# Fitting a minibinder to a Massilia PEP-CTERM protein

The target, a PEP-CTERM protein-sorting domain-containing protein from Massilia, poses a problem of mixed chemistry. Its site spreads across β-strands and loops, where greasy side chains lie among serines, asparagines and aspartates. A binder has to cover the nonpolar patches while finding partners for the polar groups it buries.

Target sequence: MFKKTLLALALMSSALSASSAEQAYDWSYKGFAVADTGAFDAAKEIHGRFVVDDMNGDGVFSQPEVRSFVHGGRDFTHCCDNFLSKFSYTPGGALDFTASATWYDSRNYGLVIMTGDSISLAVGWGDQGGMNSYNWLWSNQTTLTVSAVPEPQTWLMLGAGLLLTVGASRRRRKQAAS

Starting sequence of the 63-residue binder: QEIKFAVGKKENYYEALARDADTREILNFWQAASKEALLAKVQAAGYSEKNIERFKRLLDRLQ

The two are predicted to dock like this:
Amino acid sequence: MFKKTLLALALMSSALSASSAEQAYDWSYKGFAVADTGAFDAAKEIHGRFVVDDMNGDGVFSQPEVRSFVHGGRDFTHCCDNFLSKFSYTPGGALDFTASATWYDSRNYGLVIMTGDSISLAVGWGDQGGMNSYNWLWSNQTTLTVSAVPEPQTWLMLGAGLLLTVGASRRRRKQAAS
Amino acid sequence: QEIKFAVGKKENYYEALARDADTREILNFWQAASKEALLAKVQAAGYSEKNIERFKRLLDRLQ
């Protein structure tokens, strides 16, 4: 009788204790000044997902703890021509990163995102050192949203807890009747 | 560390980009209202004198 309840509690406790050293977060920065015009574009948004490994439990995630950093379908931690050269995240607080990517085809093409500074889409830099770009700038109206992605084990824990509650009620009634 | 710079002039500002010559990583991007302000930002990033001289030559060729 209690063996199944204790096993389910142990599984639920193990799921809680086995909370991953990895945690995924969805992030978004929205609202930027357009560099060419100075106008604020409230609809301009960059967003993505990063996964961190809590290696030291100090409440701040740094670059060595990043397992993946995805924006625009590209993982900036995955070689080649992708770079995440700066990363810091405090849960409930600041997200700072520098991410860049290049495409070397018939035109040189690059993206660099420096939080608190700019989003730059560089086009056509050549051997002579010329360039052009499209740029958005952080402003005091730029907003950050970061949300922890729920782990699948959270749903299993809730389901197991419900089953344990129902099971315990049935066993107590049977014991009282006998 | 050798830096490959690019510079450009937009209608209302100047811009620059720095890449690592070996890895091709884009290391930085700057914009400023004048060549002088742009140079000041690039100098503040702490590149070697050799790299700054390369940047100055590119900037001097820019209209």

All structures and outcomes here come from computation, not experiment. Each step makes one substitution in the binder and compares it with the baseline, the best design so far.

## The first strand and the loops

Is V7T predicted to be a gain-of-affinity substitution?

Result: No, predicted affinity is essentially unchanged. V7, in the binder's first strand, forms backbone-to-backbone hydrogen bonds with target G129 and M131. Threonine, also β-branched, keeps both, which probably explains the tie. The baseline keeps valine.

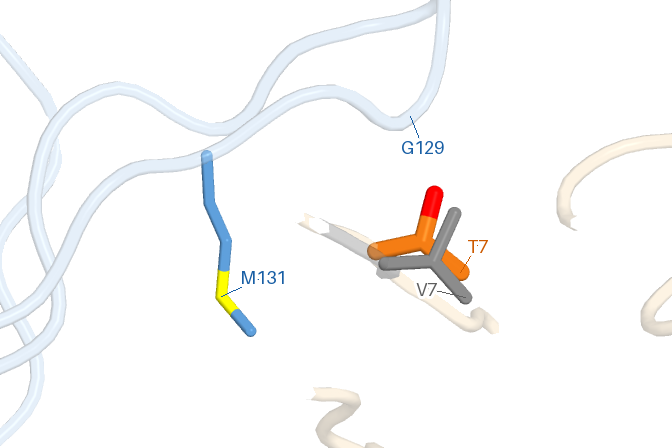
V7T beside target G129 and M131, with the old side chain in gray, the new one in orange and target residues in blue. Only one of the repeated predictions is pictured each time, with dashes for its possible hydrogen bonds; only those that persist from model to model count as bonds in the text.

Should we expect T23I to leave binding intact, or change it?

Result: Change it, much for the worse, in the prediction. The binder's loop residue T23 only grazes target D81 and F83, yet with isoleucine the model finds no reliable placement for the binder. Such faint contacts do not explain the loss, though threonine may help shape its loop.

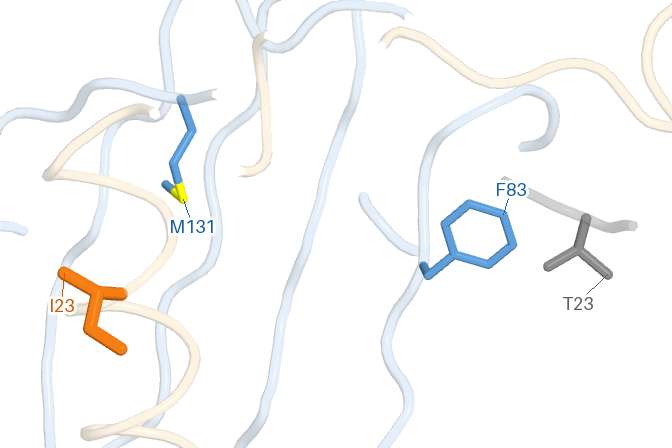
T23I, laid onto the earlier design's pose, with target F83 and M131.

Where does K10Y stand against the baseline in predicted binding?

Result: Far behind. From a binder loop, K10 makes a salt bridge with target D36 and hydrogen bonds to target N132 and the backbone of S133. Tyrosine can donate a hydrogen bond but has no positive charge, and the variant yields no trustworthy complex.

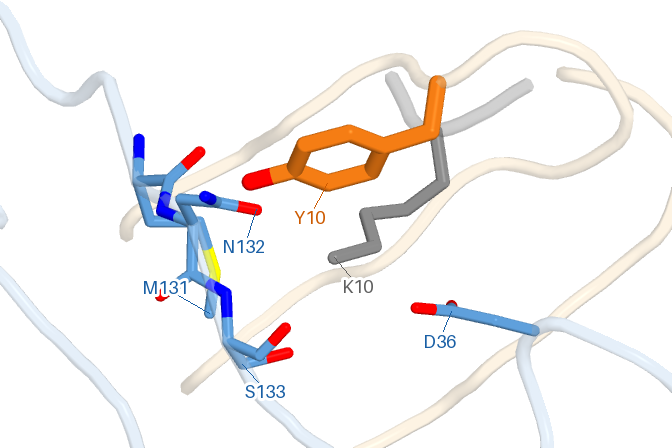
K10Y, laid onto the earlier design's pose, with target D36, M131, N132 and S133.

Is K10I predicted to gain affinity?

Result: No, predicted affinity falls sharply. Isoleucine's short, nonpolar side chain offers neither charge nor hydrogen bonds to the polar groups around target D36. Again the binder cannot be placed with confidence.

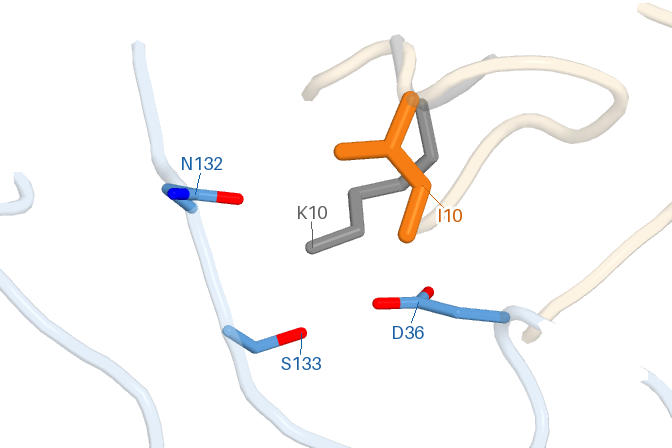
K10I, laid onto the earlier design's pose, with target D36, N132 and S133.

## The N-terminus, the loops and the second helix

Should we expect E2K to preserve binding, or alter it?

Result: Alter it, for the better, according to the model. Neither glutamate nor lysine at this spot near the binder's N-terminus holds a steady contact with the target, so contacts give no explanation. The charge reversal might suit the site's aspartates at long range, or act within the binder itself. E2K joins the baseline.

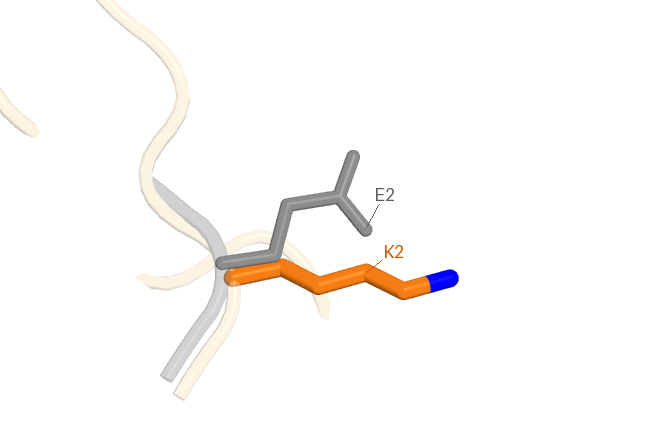
E2K, with no target residue close enough to be drawn.

Where does E25I stand relative to the new baseline?

Result: Behind it in predicted binding. The binder's loop residue E25 rests against target F83. Isoleucine keeps that contact and adds target C80, while elsewhere binder Q31 loses touch with target L137. A greasier side chain would seem to suit a phenylalanine neighbor, but the added packing brings no net benefit.

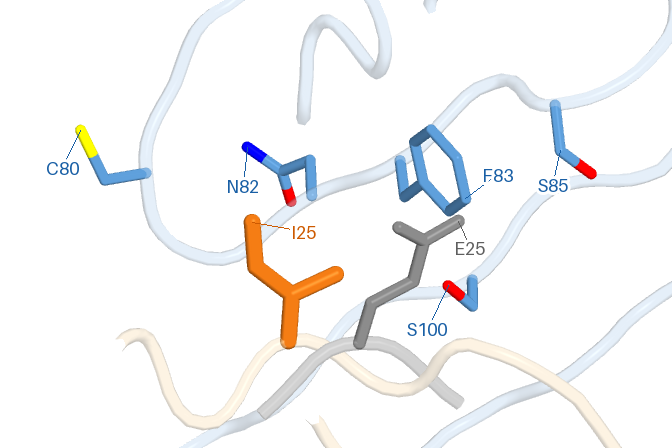
E25I with target C80, N82, F83, S85 and S100.

Does K10E count as a predicted gain in affinity?

Result: No, it greatly reduces predicted affinity. Glutamate retains the hydrogen bond to the backbone of target S133 but loses the salt bridge to D36 and the bond to N132. Binder E11 now sits near the like-charged target D36, and binder Y13 loses its hydrogen bond to that aspartate. Without lysine's charge, the loop appears to settle less favorably.

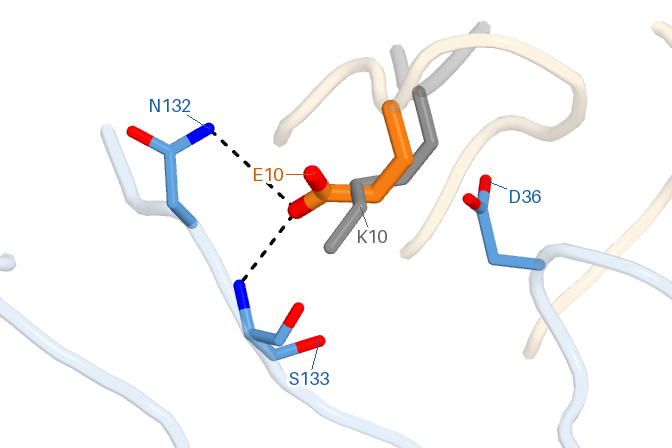
K10E with target D36, N132 and S133.

Should we expect L58V to leave binding as it is, or change it?

Result: Leave it about as it is, in the model. L58, in the binder's second helix, just brushes target Q128 and G129, and valine packs against G129. Either aliphatic side chain seems adequate here, and leucine stays.

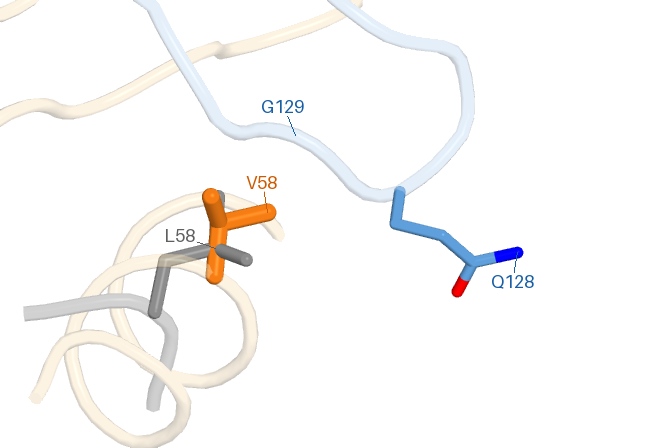
L58V with target Q128 and G129.

How does K10W compare with the baseline in predicted binding?

Result: It trails badly, and no dependable bound structure emerges. Tryptophan's bulky, neutral ring cannot replace the salt bridge to target D36. The replacements tried at binder position 10 differ widely in shape but all lack a positive charge, which is the likely common cause.

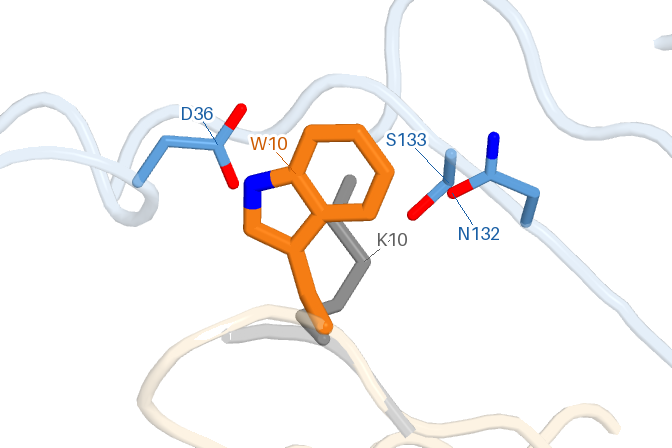
K10W, laid onto the earlier design's pose, with target D36, N132 and S133.

## Around target M114, W125 and F83

Is N28S a gain-of-affinity substitution in the model?

Result: No, predicted affinity stays about level. Asparagine and serine at this position in the binder's third strand both make only glancing contact with target M114, so there seems little to win or lose. N28 remains.

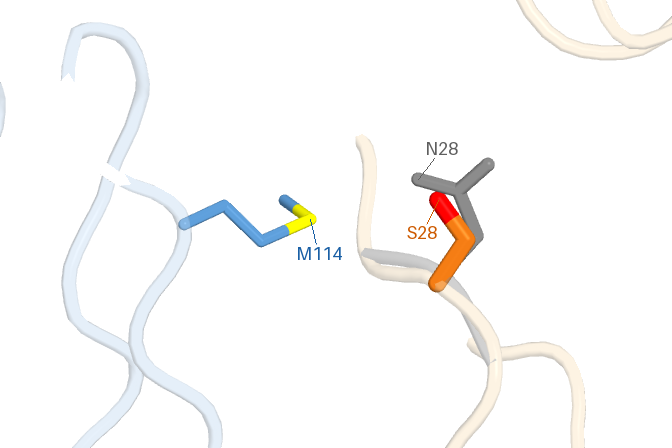
N28S with target M114.

Should we expect R19Y to leave binding intact, or shift it?

Result: Shift it toward stronger predicted binding. R19, in the binder's second strand, lies against target W125, and so does the tyrosine. A flat aromatic ring may fit the indole better than flexible, charged arginine does. Binder A6 also gains contact with W125 and binder F29 with target S133, although binder I26 loses its backbone hydrogen bond to target S100. The baseline is now E2K+R19Y.

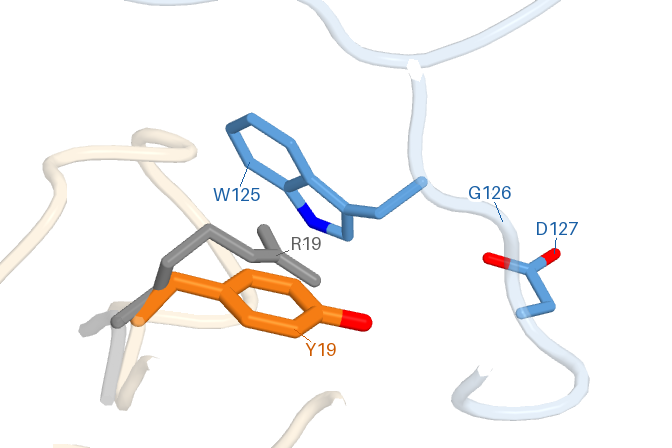
R19Y with target W125, G126 and D127.

Where does E25P stand against this baseline?

Result: Far behind in predicted binding. Glutamate's packing on target F83 gives way to faint contacts with target C80, F83 and T102. Binder L27 reaches F83 instead, and binder I26 regains its bond to target S100 but slips off T102. Proline restricts the backbone and may force the loop into a poorer shape.

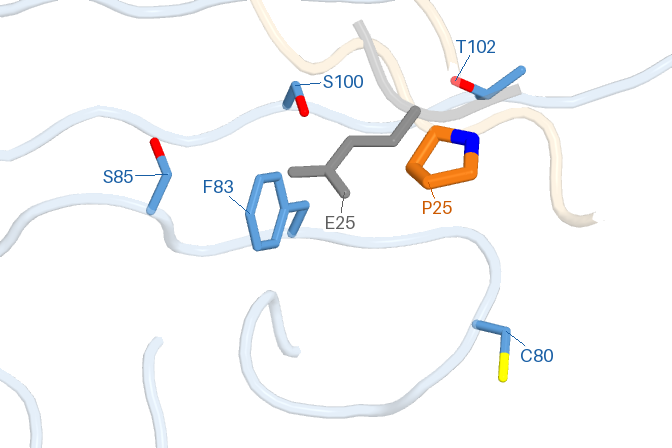
E25P with target C80, F83, S85, S100 and T102.

Is E25D predicted to raise affinity?

Result: No, it lowers predicted affinity. Aspartate keeps the charge but is one carbon shorter. It leaves target F83 and only skims target D81 and T102. Since isoleucine touches F83 and also falls short, neither charge nor packing alone seems enough. Glutamate's combination of reach, flexibility and a polar tip may be what suits this spot.

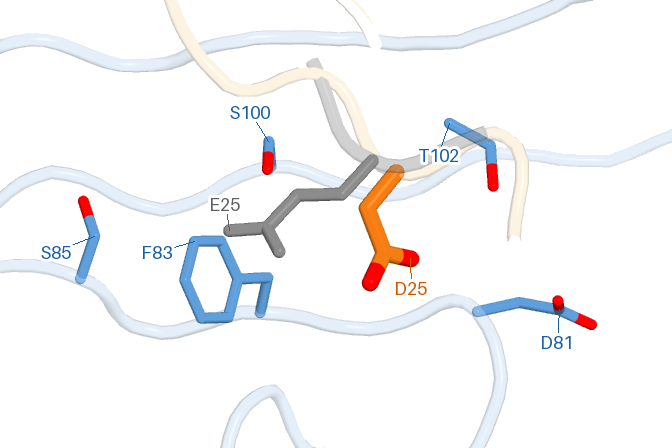
E25D with target D81, F83, S85, S100 and T102.

## The face of the target's strands

Should we expect I26Y to maintain binding, or change it?

Result: Change it, with a large predicted loss. The binder's loop residue I26 nestles against target T102, G110, V112 and W125. Tyrosine loses W125 but adds target L111 and A122, along with a backbone hydrogen bond to target S100. Farther off, binder E15 loses its bond to the backbone of target S133. The larger ring may fit this hollow only by disturbing the rest of the interface.

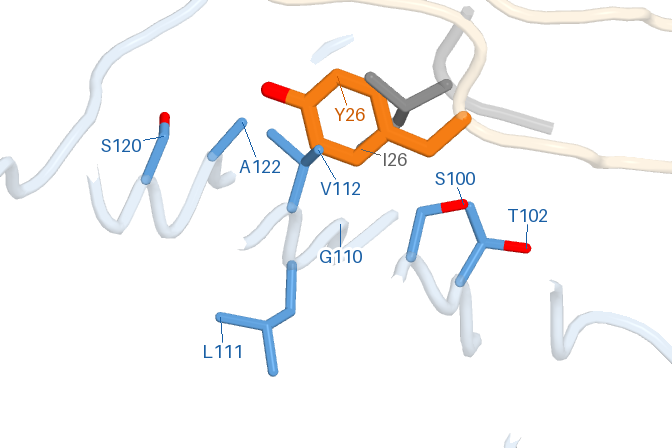
I26Y with target S100, T102, G110, L111, V112, S120 and A122.

Where does F29G stand relative to the baseline?

Result: Ahead in predicted binding. F29, in the binder's third strand, covers target V112, S120, M131, S133 and N135, whereas glycine merely grazes target M114. With the ring gone, binder Q31 leaves target L137, hydrogen-bonds to target S120 and packs against N135. Binder I26 also recovers its backbone bond to target S100. The ring may have been crowding a partly polar patch that glutamine serves better. The baseline becomes E2K+R19Y+F29G.

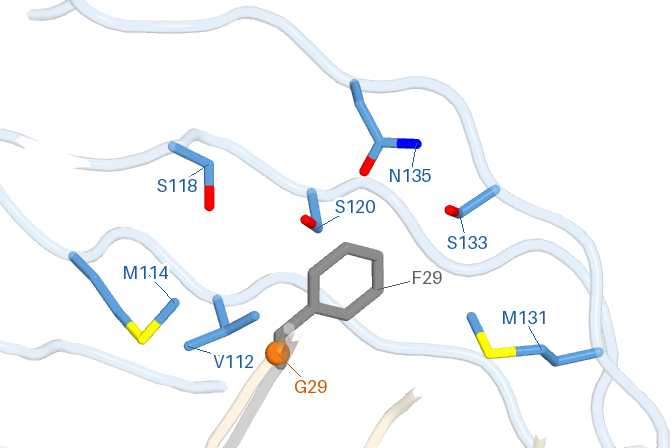
F29G with target V112, M114, S118, S120, M131, S133 and N135.

Is I26E predicted to be a gain-of-affinity substitution?

Result: No, predicted affinity drops steeply, and the model cannot settle on a convincing complex. Where isoleucine packs on target T102, G110, V112 and W125, glutamate would place a charge in largely nonpolar surroundings. Taken with the tyrosine result, this suggests that both size and hydrophobicity matter here.

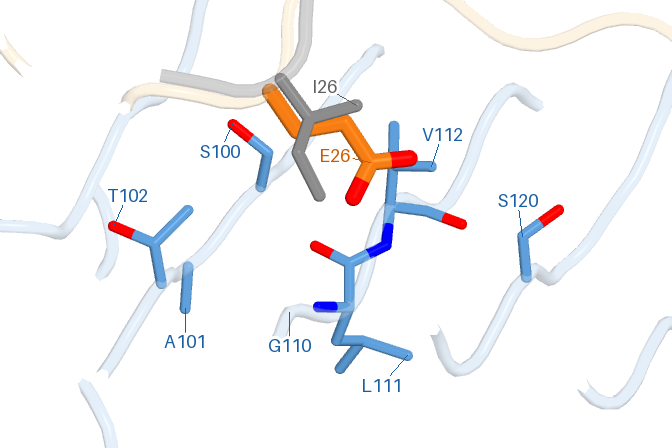
I26E, laid onto the earlier design's pose, with target S100, A101, T102, G110, L111, V112 and S120.

Should we expect E15Y to leave binding intact, or change it?

Result: Change it, greatly for the worse, in the prediction. E15, in the binder's second strand, lies against target M131 and hydrogen-bonds to target N135 and to both the side chain and backbone of S133. Tyrosine only packs on S133, and the binder shifts. Binder V7 loses its backbone bonds to target G129 and M131, and binder R61 its bond to the backbone of target Q128. The carboxylate appears to help hold the whole binder in register.

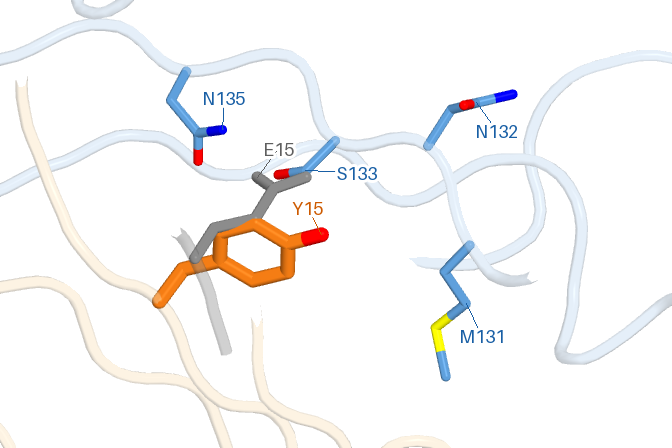
E15Y with target M131, N132, S133 and N135.

## The assembled interface

The best design is E2K+R19Y+F29G. It is predicted to bind far better than the starting design, and its interface is modelled with confidence.

Final sequence: QKIKFAVGKKENYYEALAYDADTREILNGWQAASKEALLAKVQAAGYSEKNIERFKRLLDRLQ

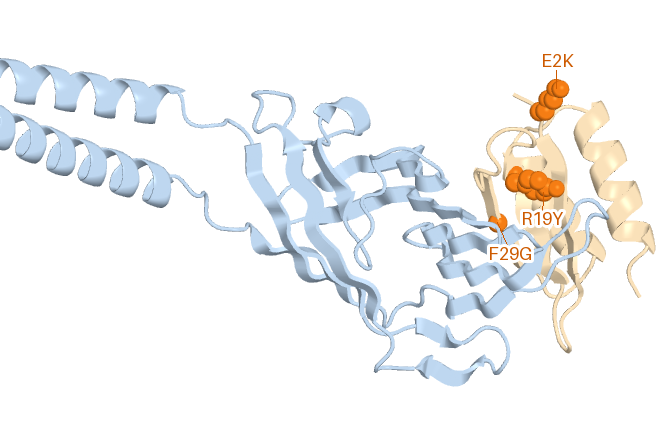
The whole final complex, with the target in pale blue, the binder in pale orange and the side chains that differ from the start as orange spheres.

## What this target wants

The predictions favor a polar network along the target's G129 to N135 stretch and at its D36. On the binder, that means lysine at 10 for the salt bridge, glutamate at 15 for hydrogen bonds to target S133 and N135, and backbone pairing at 7, where valine and threonine both serve. Binder Y13 and R61 add hydrogen bonds, though neither is varied here.

Beside this network, the predictions favor a compact hydrophobic isoleucine at binder position 26, tyrosine at 19 against target W125, and glutamate at 25 against target F83. Glycine is preferred to phenylalanine at 29, apparently making room for binder Q31 to reach target S120 and N135. Lysine at 2 and threonine at 23 are also preferred, for reasons the contacts leave open, while 28 and 58 tolerate the conservative swaps tried.

The changes to avoid are removing the positive charge at 10, putting a large ring at 15 or 26, introducing a charge at 26, and placing isoleucine at 23 or isoleucine, aspartate or proline at 25. In these models, touching more of the target matters less than giving each patch a side chain of matching size and chemistry.